Biochemist: The target is the gliding motility-associated C-terminal domain-containing protein from Aquirufa: MFLTNTLLISRLTYPSLTRVKSFLLLVFLLGTYVSSWAQCPVWVATEKKVVVFSPNRLIGEPYPNPIPIPVNGAQNADIKWTWTLAGTNRGQEIGVTDSTRLNTTFDIQKIIQSHQDLEGTSFTLTYFITGVGKDATTGQPCQSFATIDVVVLVKIHPYNAITPNSDDTNDEWFIDYLYNYPDANIVIFDRWGQPVFESTGYQYEEKPFKGKFNGKDLPSGTYMYRITPSEEYGTIYGNLTIVR

The starting minibinder is: MKEYEITVPKKYFDKLNFERMTDIAFYDLDFDGVDVSNIKAEKAEPDKDDPNKQLLFLKDQKTGQKYKITYKKQQ

Folding the sequences together gives this model.
């Protein structure tokens, strides 16, 4: 009776106690080992895109001041930051004020001055931001990388009057730079919100507004327009006067 | 908050929705000399106490000026 109970207790107690002590020491050593694995101190994150308006130079709008590129990242002074623009070679103008700083600004004027074919257009620029540093524990080089699209939308300018009297002057409603927005939604409405003209950017080129509704001349007076060039642009309102 | 009241003919009152109310509001604000280029409509709702009234609330995003437009059904 005592021999059987002693042997059973001895087997379970001693081996289990020894294994628990060895396990706790191993877990402690593994915890120390894991904590010595340093990670790259370089990190960067951007928004997917930012919308920037390009001025309407046809009506003399000035270039805006450079605007911050929305980016967040490690602020360690030892990190070397580099901005690059997709599709450009080294040394080309990329339209950021300082390509060596994480926190930089986008300068639309620099882009247009170096790429004059982009004036009066809407376009997207894909930027890369790369940070290079060293792992603090291992000394190995490490880097982080993010992308952001700068969506540049040229401002349209709808004229505020037409004179549909068949003199070939101001007979059609003109909207500067509308051709950039083939899917634009265009509505002209009267005092009570009744649409008197509806079009898209593509259709407008072929059938511009000439002050007619259902084949008949609209009365002289003030109408309102609503234009949504794109979802990213938003909607603008203004007045349109028909003078006969 | 600046408040406007627009008497709407019965024919057009029954067609009011958020978009139409916004369009009508911008017509009247523009006629009153208000620069509407930064104004956005925030919400529309019926008047709790008068079924012949609809309400629209707008805000100038640049100045913070708030507007309340009451659309009253012409009898």
């Amino acid at each position: 009776m005592f021999l059987t109970n002693t042997l059973l207790i001895s087997r379970l107690t001693y081996p289990s106690l020894t294994r628990v002590k060895s396990f706790l020491l191993l877990v402690f050593l593994l915890g120390t080992y894991v904590s010595s694995w340093a990670q790259c101190p370089v990190w960067v994150a951007t928004e997917k895109k930012v919308v920037v308006f390009s001025p309407n130079r046809l009506i003399g709008e000035p270039y805006p001041n450079p605007i911050p590129i929305p980016v967040n990242g490690a602020q360690n002074a030892d990190i070397k930051w580099t901005w690059t623009l997709a599709g450009t070679n080294r040394g080309q103008e990329i339209g950021v004020t300082d390509s060596t700083r994480l926190n930089t600004t986008f300068d639309i004027q620099k882009i247009i001055q170096s790429h004059q074919d982009l004036e009066g257009t809407s376009f997207t620029l894909t930027y890369f931001i790369t940070g290079v540093g060293k792992d603090a524990t291992t000394g190995q080089p490490c880097q982080s990388f993010a992308t952001i699209d700068v969506v540049v939308l040229v401002k349209i300018h709808p004229y505020n009057a037409i004179t549909p009297n068949s003199d070939d002057t101001n007979d059609e409603w003109f909207i500067d730079y509308l051709y950039n927005y083939p899917d634009a939604n265009i509505v002209i409405f009267d005092r009570w919100g009744q649409p008197v003209f509806e079009s898209t950017g593509y259709q407008y080129e072929e059938k511009p507004f000439k002050g007619k509704f259902n084949g008949k001349d609209l009365p002289s007076g003030t109408y309102m327009y609503r234009i949504t060039p794109s979802e990213e642009y938003g909607t603008i309102y203004g007045n349109l006067t028909i003078v006969r | 908050m600046k408040e406007y009241e627009i008497t709407v003919p019965k024919k057009y009152f029954d067609k009011l929705n958020f978009e139409r109310m916004t369009d009508i509001a911008f017509y009247d604000l523009d006629f009153d000399g208000v620069d509407v280029s930064n104004i956005k409509a925030e919400k529309a709702e019926p008047d709790k106490d008068d079924p012949n009234k609809q309400l629209l609330f707008l805000k100038d995003q640049k100045t913070g000026q708030k507007y309340k437009i009451t659309y009253k059904k012409q009898q």

Structural biologist: All structures and binding effects here are computed predictions, untested by experiment.

Biochemist: In the binder's second helix, D23 touches target F189, salt-bridges R226 and hydrogen-bonds to Y237, while F26 rests against Y237. Does D23M with F26L leave affinity intact?

Structural biologist: No, predicted affinity actually rises sharply. M23 lies against target F189, M224 and Y237, and L26 still meets Y237. This largely hydrophobic patch probably suits methionine better than a carboxylate, though the two effects aren't separated. Both replacements enter the parent sequence.

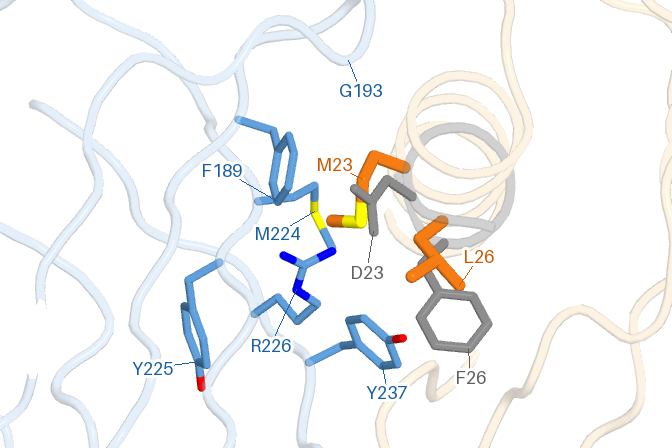
D23M and F26L near target F189, M224, R226 and Y237, with old side chains gray, new ones orange and target residues blue. These views use one predicted model apiece and draw its polar contacts as dashes; the text counts only contacts that most of the models share.

Biochemist: Binder F31, in that helix, and Q54, in the third strand, make no lasting target contact. Would the F31Q and Q54L design be preferred over the parent sequence?

Structural biologist: No, neither is predicted to bind better, so the parent sequence stays. Q31 only grazes target T222 and L54 stays off the interface, which probably explains the indifference.

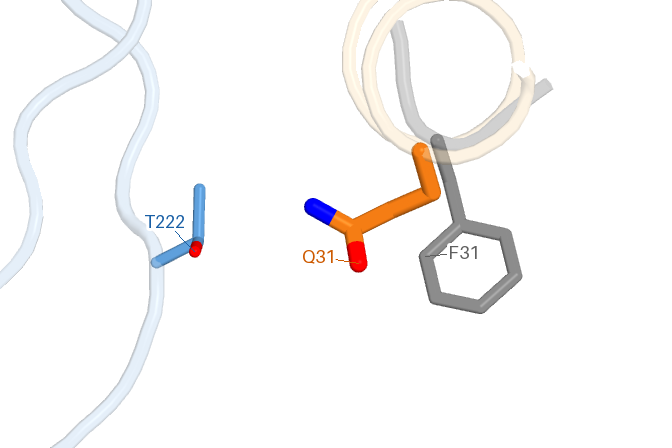
F31Q beside target T222.

Biochemist: Binder Y12, in the first helix, and I24, in the second, both lean on target W192. Does Y12F with I24Y weaken or strengthen binding?

Structural biologist: It greatly weakens predicted binding. No reliable bound arrangement emerges, so the new contacts are unknown. Tyrosine may crowd W192, but losing the Y12 hydroxyl could also matter.

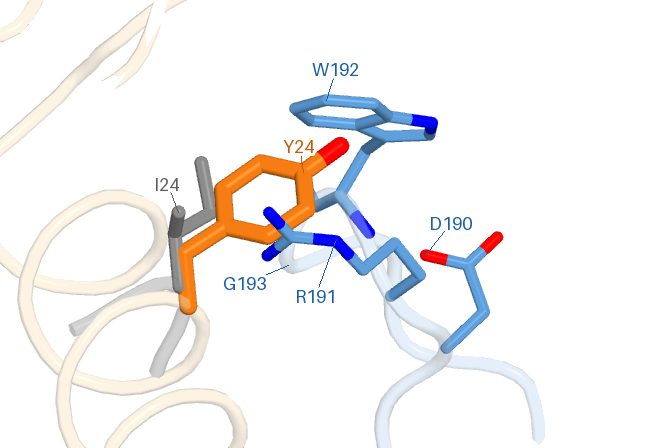
I24Y, overlaid on the parent sequence's pose, near target R191, W192 and G193.

Biochemist: P9, in a binder loop, also touches target W192. Does P9W with I24W preserve affinity?

Structural biologist: No, computed affinity drops steeply, and the binder's placement is uncertain. One or both tryptophans may be too bulky to fit around W192.

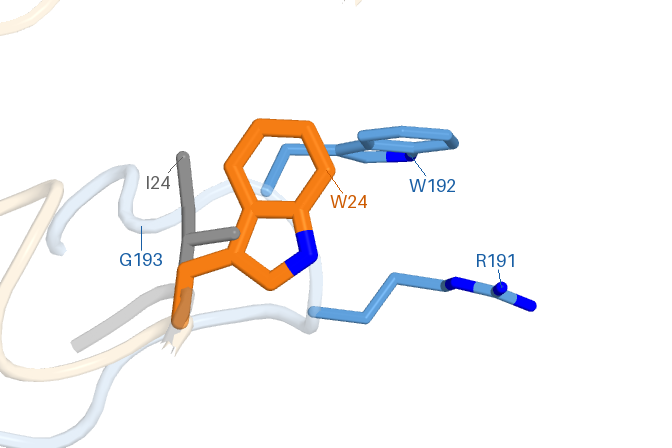
I24W beside target R191, W192 and G193.

Biochemist: Binder M23 covers target F189, M224 and Y237. Farther along the helix, D30 touches M224 and hydrogen-bonds to N239. Would M23E with D30R be preferred?

Structural biologist: No, the parent sequence is expected to bind far better. There is no trustworthy complex to inspect, but returning a negative charge to the hydrophobic patch is a plausible cost. The arginine may contribute too.

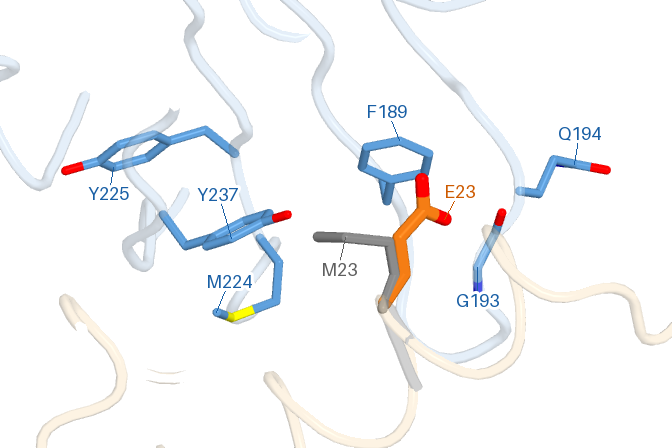
M23E, overlaid on the parent sequence's pose, near target F189, M224 and Y237.

Biochemist: R20, in the binder's second helix, lies against target G193 and Q194. Does R20H, paired with D30F at the N239 contact, weaken or strengthen binding?

Structural biologist: Neither, predicted binding is steady, and the parent sequence stands. H20 merely brushes G193 and Q194, while F30 meets target T222 and N239 without the hydrogen bond. Either the original contacts are dispensable or new packing offsets their loss.

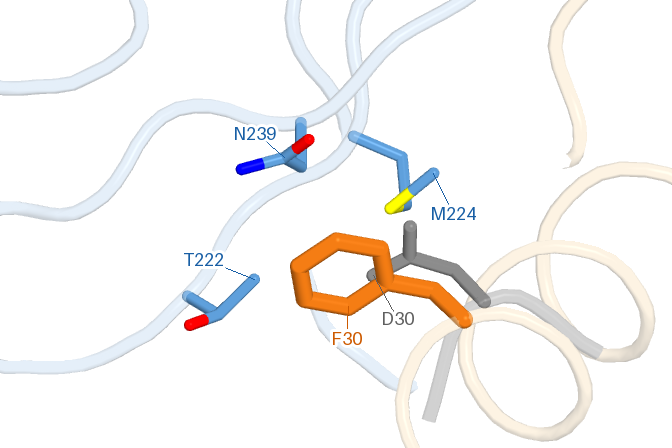
D30F near target T222, M224 and N239.

Biochemist: Binder P9 sits against target W192, and L26 against Y237. Does P9W with L26F leave affinity intact?

Structural biologist: Yes, modelled affinity holds, and neither replacement is adopted. W9 has no stable target contact, while F26 keeps Y237. This suggests I24W was the main problem in the double-tryptophan design, although F26 could be masking a cost here.

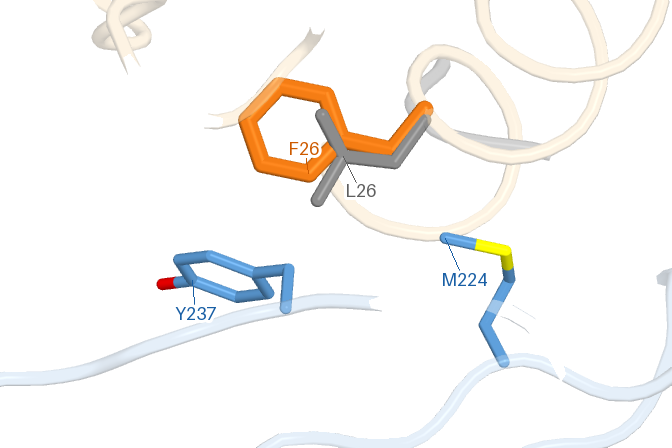
L26F beside target M224 and Y237.

Biochemist: Y27, in the binder's second helix, contacts target R191, T222 and M224, and binder loop residue V36 skims M224 and Y237. Would Y27F with V36I be preferred?

Structural biologist: No, the predictions put them about level, so the parent sequence remains. F27 keeps the same partners and I36 just reaches Y237. The ring seems to matter more than its hydroxyl.

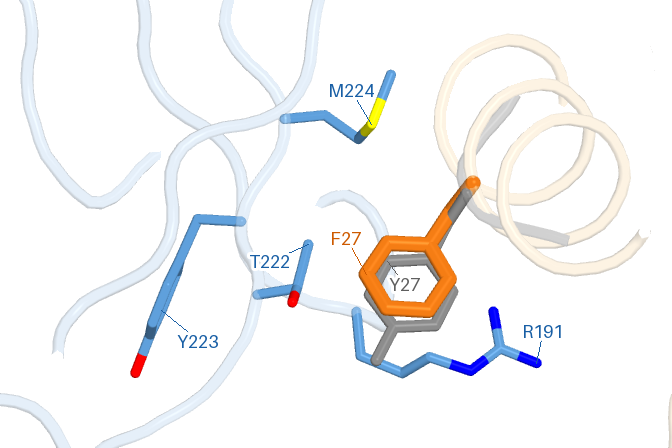
Y27F among target R191, T222, Y223 and M224.

Biochemist: V8, in the binder's first strand, and neighbouring P9 both touch target W192. Does V8I with P9Y weaken or strengthen binding?

Structural biologist: It weakens predicted binding considerably. I8 hardly reaches W192, Y9 finds no steady partner, and binder D28 loses its salt bridge to target R191. Since position 9 can accept tryptophan, I suspect V8I or the combination disturbs the fit against this target loop.

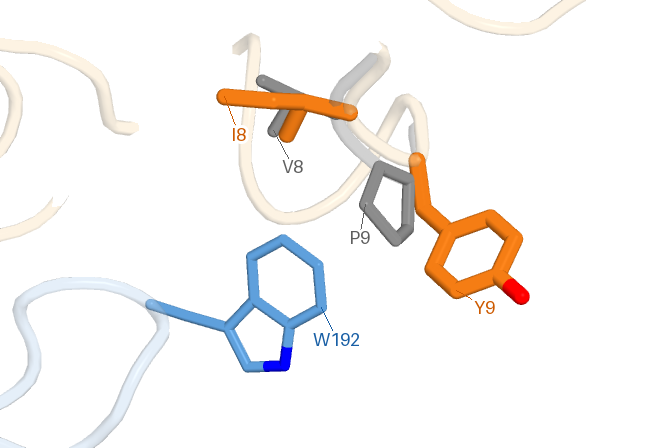
V8I and P9Y beside target W192.

Biochemist: Binder M23 meets target F189, M224 and Y237, and Y27 meets R191, T222 and M224. Is affinity intact after M23L with Y27F?

Structural biologist: No, predicted affinity falls a long way. L23 keeps F189 and Y237 but loses M224, while F27 retains its partners and adds target Y223. Y27F was tolerated earlier, so the likelier cause is branched leucine failing to match methionine's flexible reach.

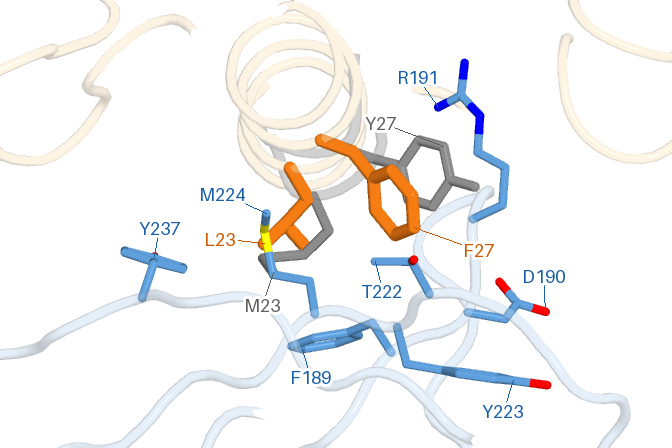
M23L and Y27F near target F189, R191, M224 and Y237.

Biochemist: Binder L26 touches target Y237, next to Y27 on R191, T222 and M224. Would L26F with Y27F be preferred over the parent sequence?

Structural biologist: Yes, it is predicted to bind better. F26 spans target M224 and Y237, F27 adds D190 and Y223, and the backbone of binder I24 hydrogen-bonds to R191. Neither replacement brought a gain in its other pairings, so the two rings may pack best together. The parent sequence now carries M23, F26 and F27.

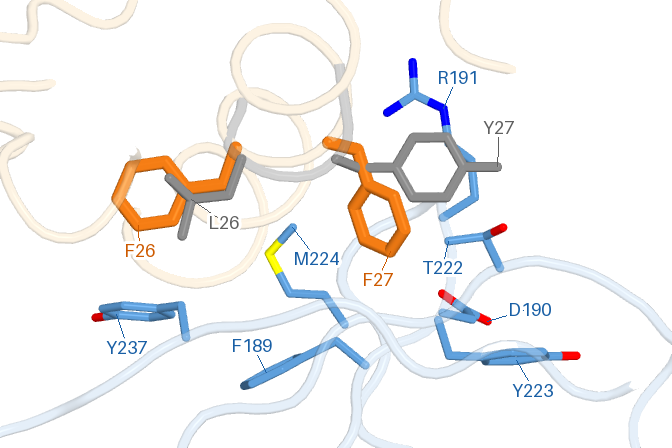
L26F and Y27F near target D190, R191, Y223, M224 and Y237.

Biochemist: Binder F26 now covers target M224 and Y237, and V36 also rests on Y237. Does F26Y with V36A weaken or strengthen binding?

Structural biologist: It weakens computed binding. Y26 loses M224 and A36 only grazes Y237, although binder S37 gains a hydrogen bond to the Y237 backbone. That bond apparently cannot repay the lost hydrophobic packing.

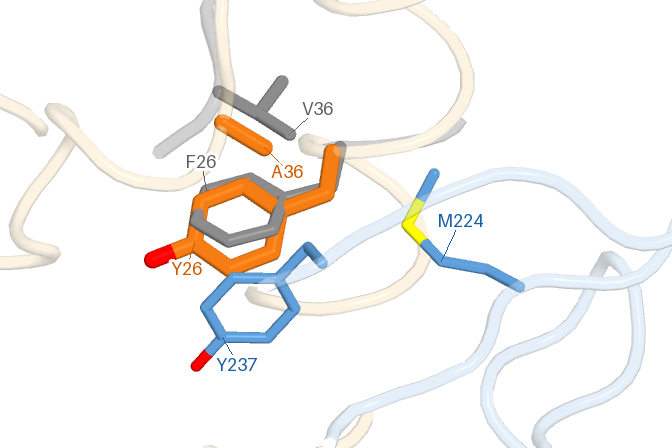
F26Y and V36A beside target M224 and Y237.

Biochemist: Binder F31 has no regular target partner, while V36 touches target Y237. Does F31Q with V36I leave affinity intact?

Structural biologist: Yes, expected affinity is about the same, and the parent sequence is kept. Q31 remains unengaged, and I36 contacts target M224 instead, perhaps trading one nonpolar contact for a comparable one.

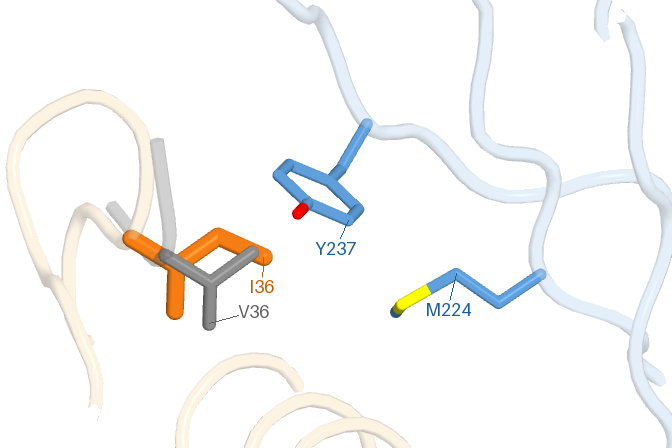
V36I near target M224 and Y237.

Biochemist: Binder Y12 lies against target W192, and F26 against M224 and Y237. Would the Y12W and F26V design be preferred?

Structural biologist: No, the parent sequence binds far better in the predictions. W12 touches target W192 and Q194, but V26 reaches only Y237. Binder M23 also loses M224, and I24 no longer nestles against R191. Valine may underfill the patch, though the larger W12 could also shift the binder.

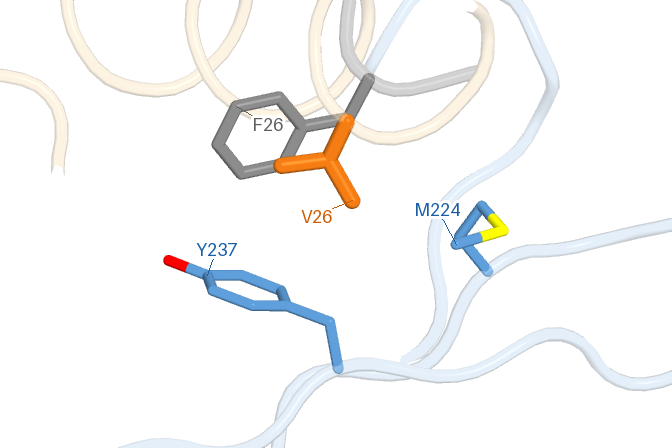
F26V beside target M224 and Y237.

Biochemist: Binder I24 contacts target R191 and W192, and F27 fits among D190, R191, T222, Y223 and M224. Does I24Y with F27W weaken or strengthen binding?

Structural biologist: It weakens modelled binding severely, leaving no dependable picture of the contacts. Both replacements add bulk at closely packed positions, so crowding is plausible, as in the other designs with an aromatic residue at 24.

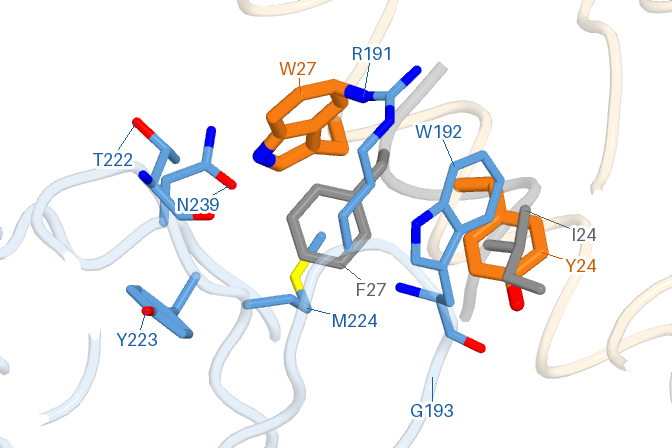
I24Y and F27W near target R191, W192, T222 and M224.

Biochemist: Binder P9 touches target W192, and D28, in the second helix, salt-bridges target R191. Does affinity survive P9V with D28G?

Structural biologist: No, predicted affinity drops heavily. Neither new residue holds a target contact, and binder I24 loses both its packing and its backbone hydrogen bond with R191. Glycine removes the charge and may loosen the helix, making it the stronger suspect, but P9V isn't excluded.

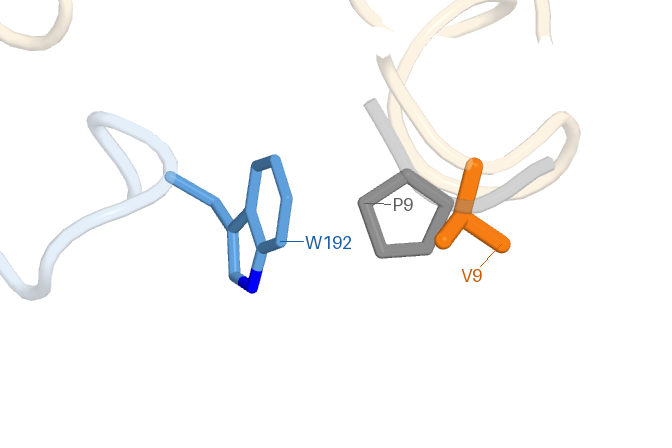
P9V beside target W192.

Biochemist: Binder Y12 and I24 share target W192, and I24 also holds R191. Would Y12N with I24L be preferred?

Structural biologist: No, the parent sequence is predicted to bind far better. The design can't be placed with confidence, so contacts offer no explanation. Losing the ring at 12 or moving the branch at 24 could spoil the fit around W192.

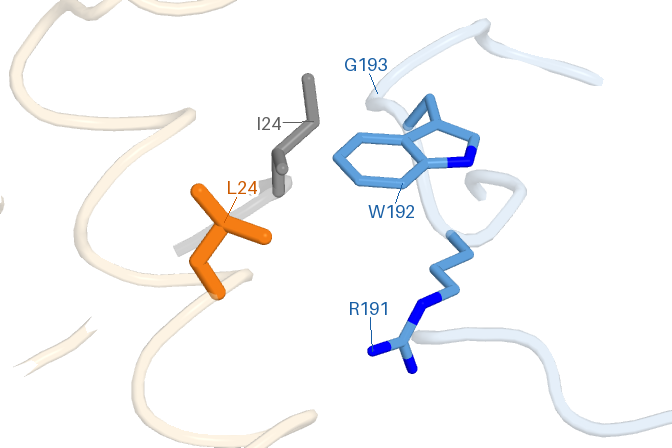
I24L near target R191, W192 and G193.

Biochemist: Which design ranks highest overall?

Structural biologist: The one carrying D23M and Y27F, with F26 as in the starting sequence. It is predicted to bind far better than the start, with a confidently modelled interface: MKEYEITVPKKYFDKLNFERMTMIAFFDLDFDGVDVSNIKAEKAEPDKDDPNKQLLFLKDQKTGQKYKITYKKQQ

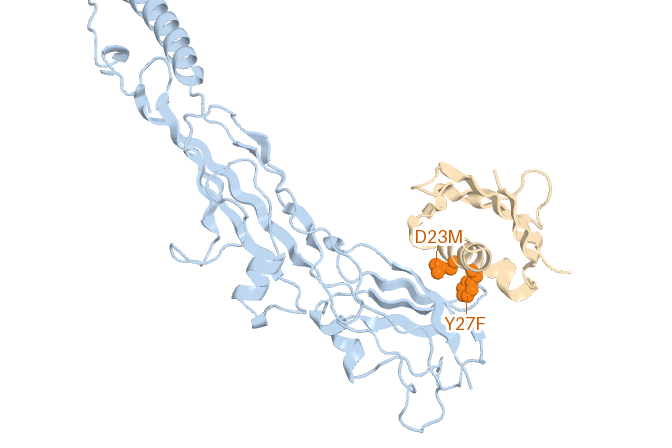
The whole complex, with the target pale blue, the binder pale orange and the side chains from D23M and Y27F as orange spheres.

Biochemist: What does this target want from a binder?

Structural biologist: The predictions favor a helix that lays hydrophobic side chains across the target's strands. That means flexible methionine at binder position 23 for target F189, M224 and Y237, with phenylalanines at 26 and 27 extending the cover from Y237 to R191. They also favor keeping binder V8, Y12 and I24 around target W192, and the acidic D28 opposite R191. Binder positions 20, 30, 31 and 54 look more permissive, and 36 accepts valine or isoleucine.

They disfavor designs with an acid or leucine at 23, an aromatic residue at 24, valine at 26 or glycine at 28. Because the replacements come in pairs, each of these single-position preferences remains an inference.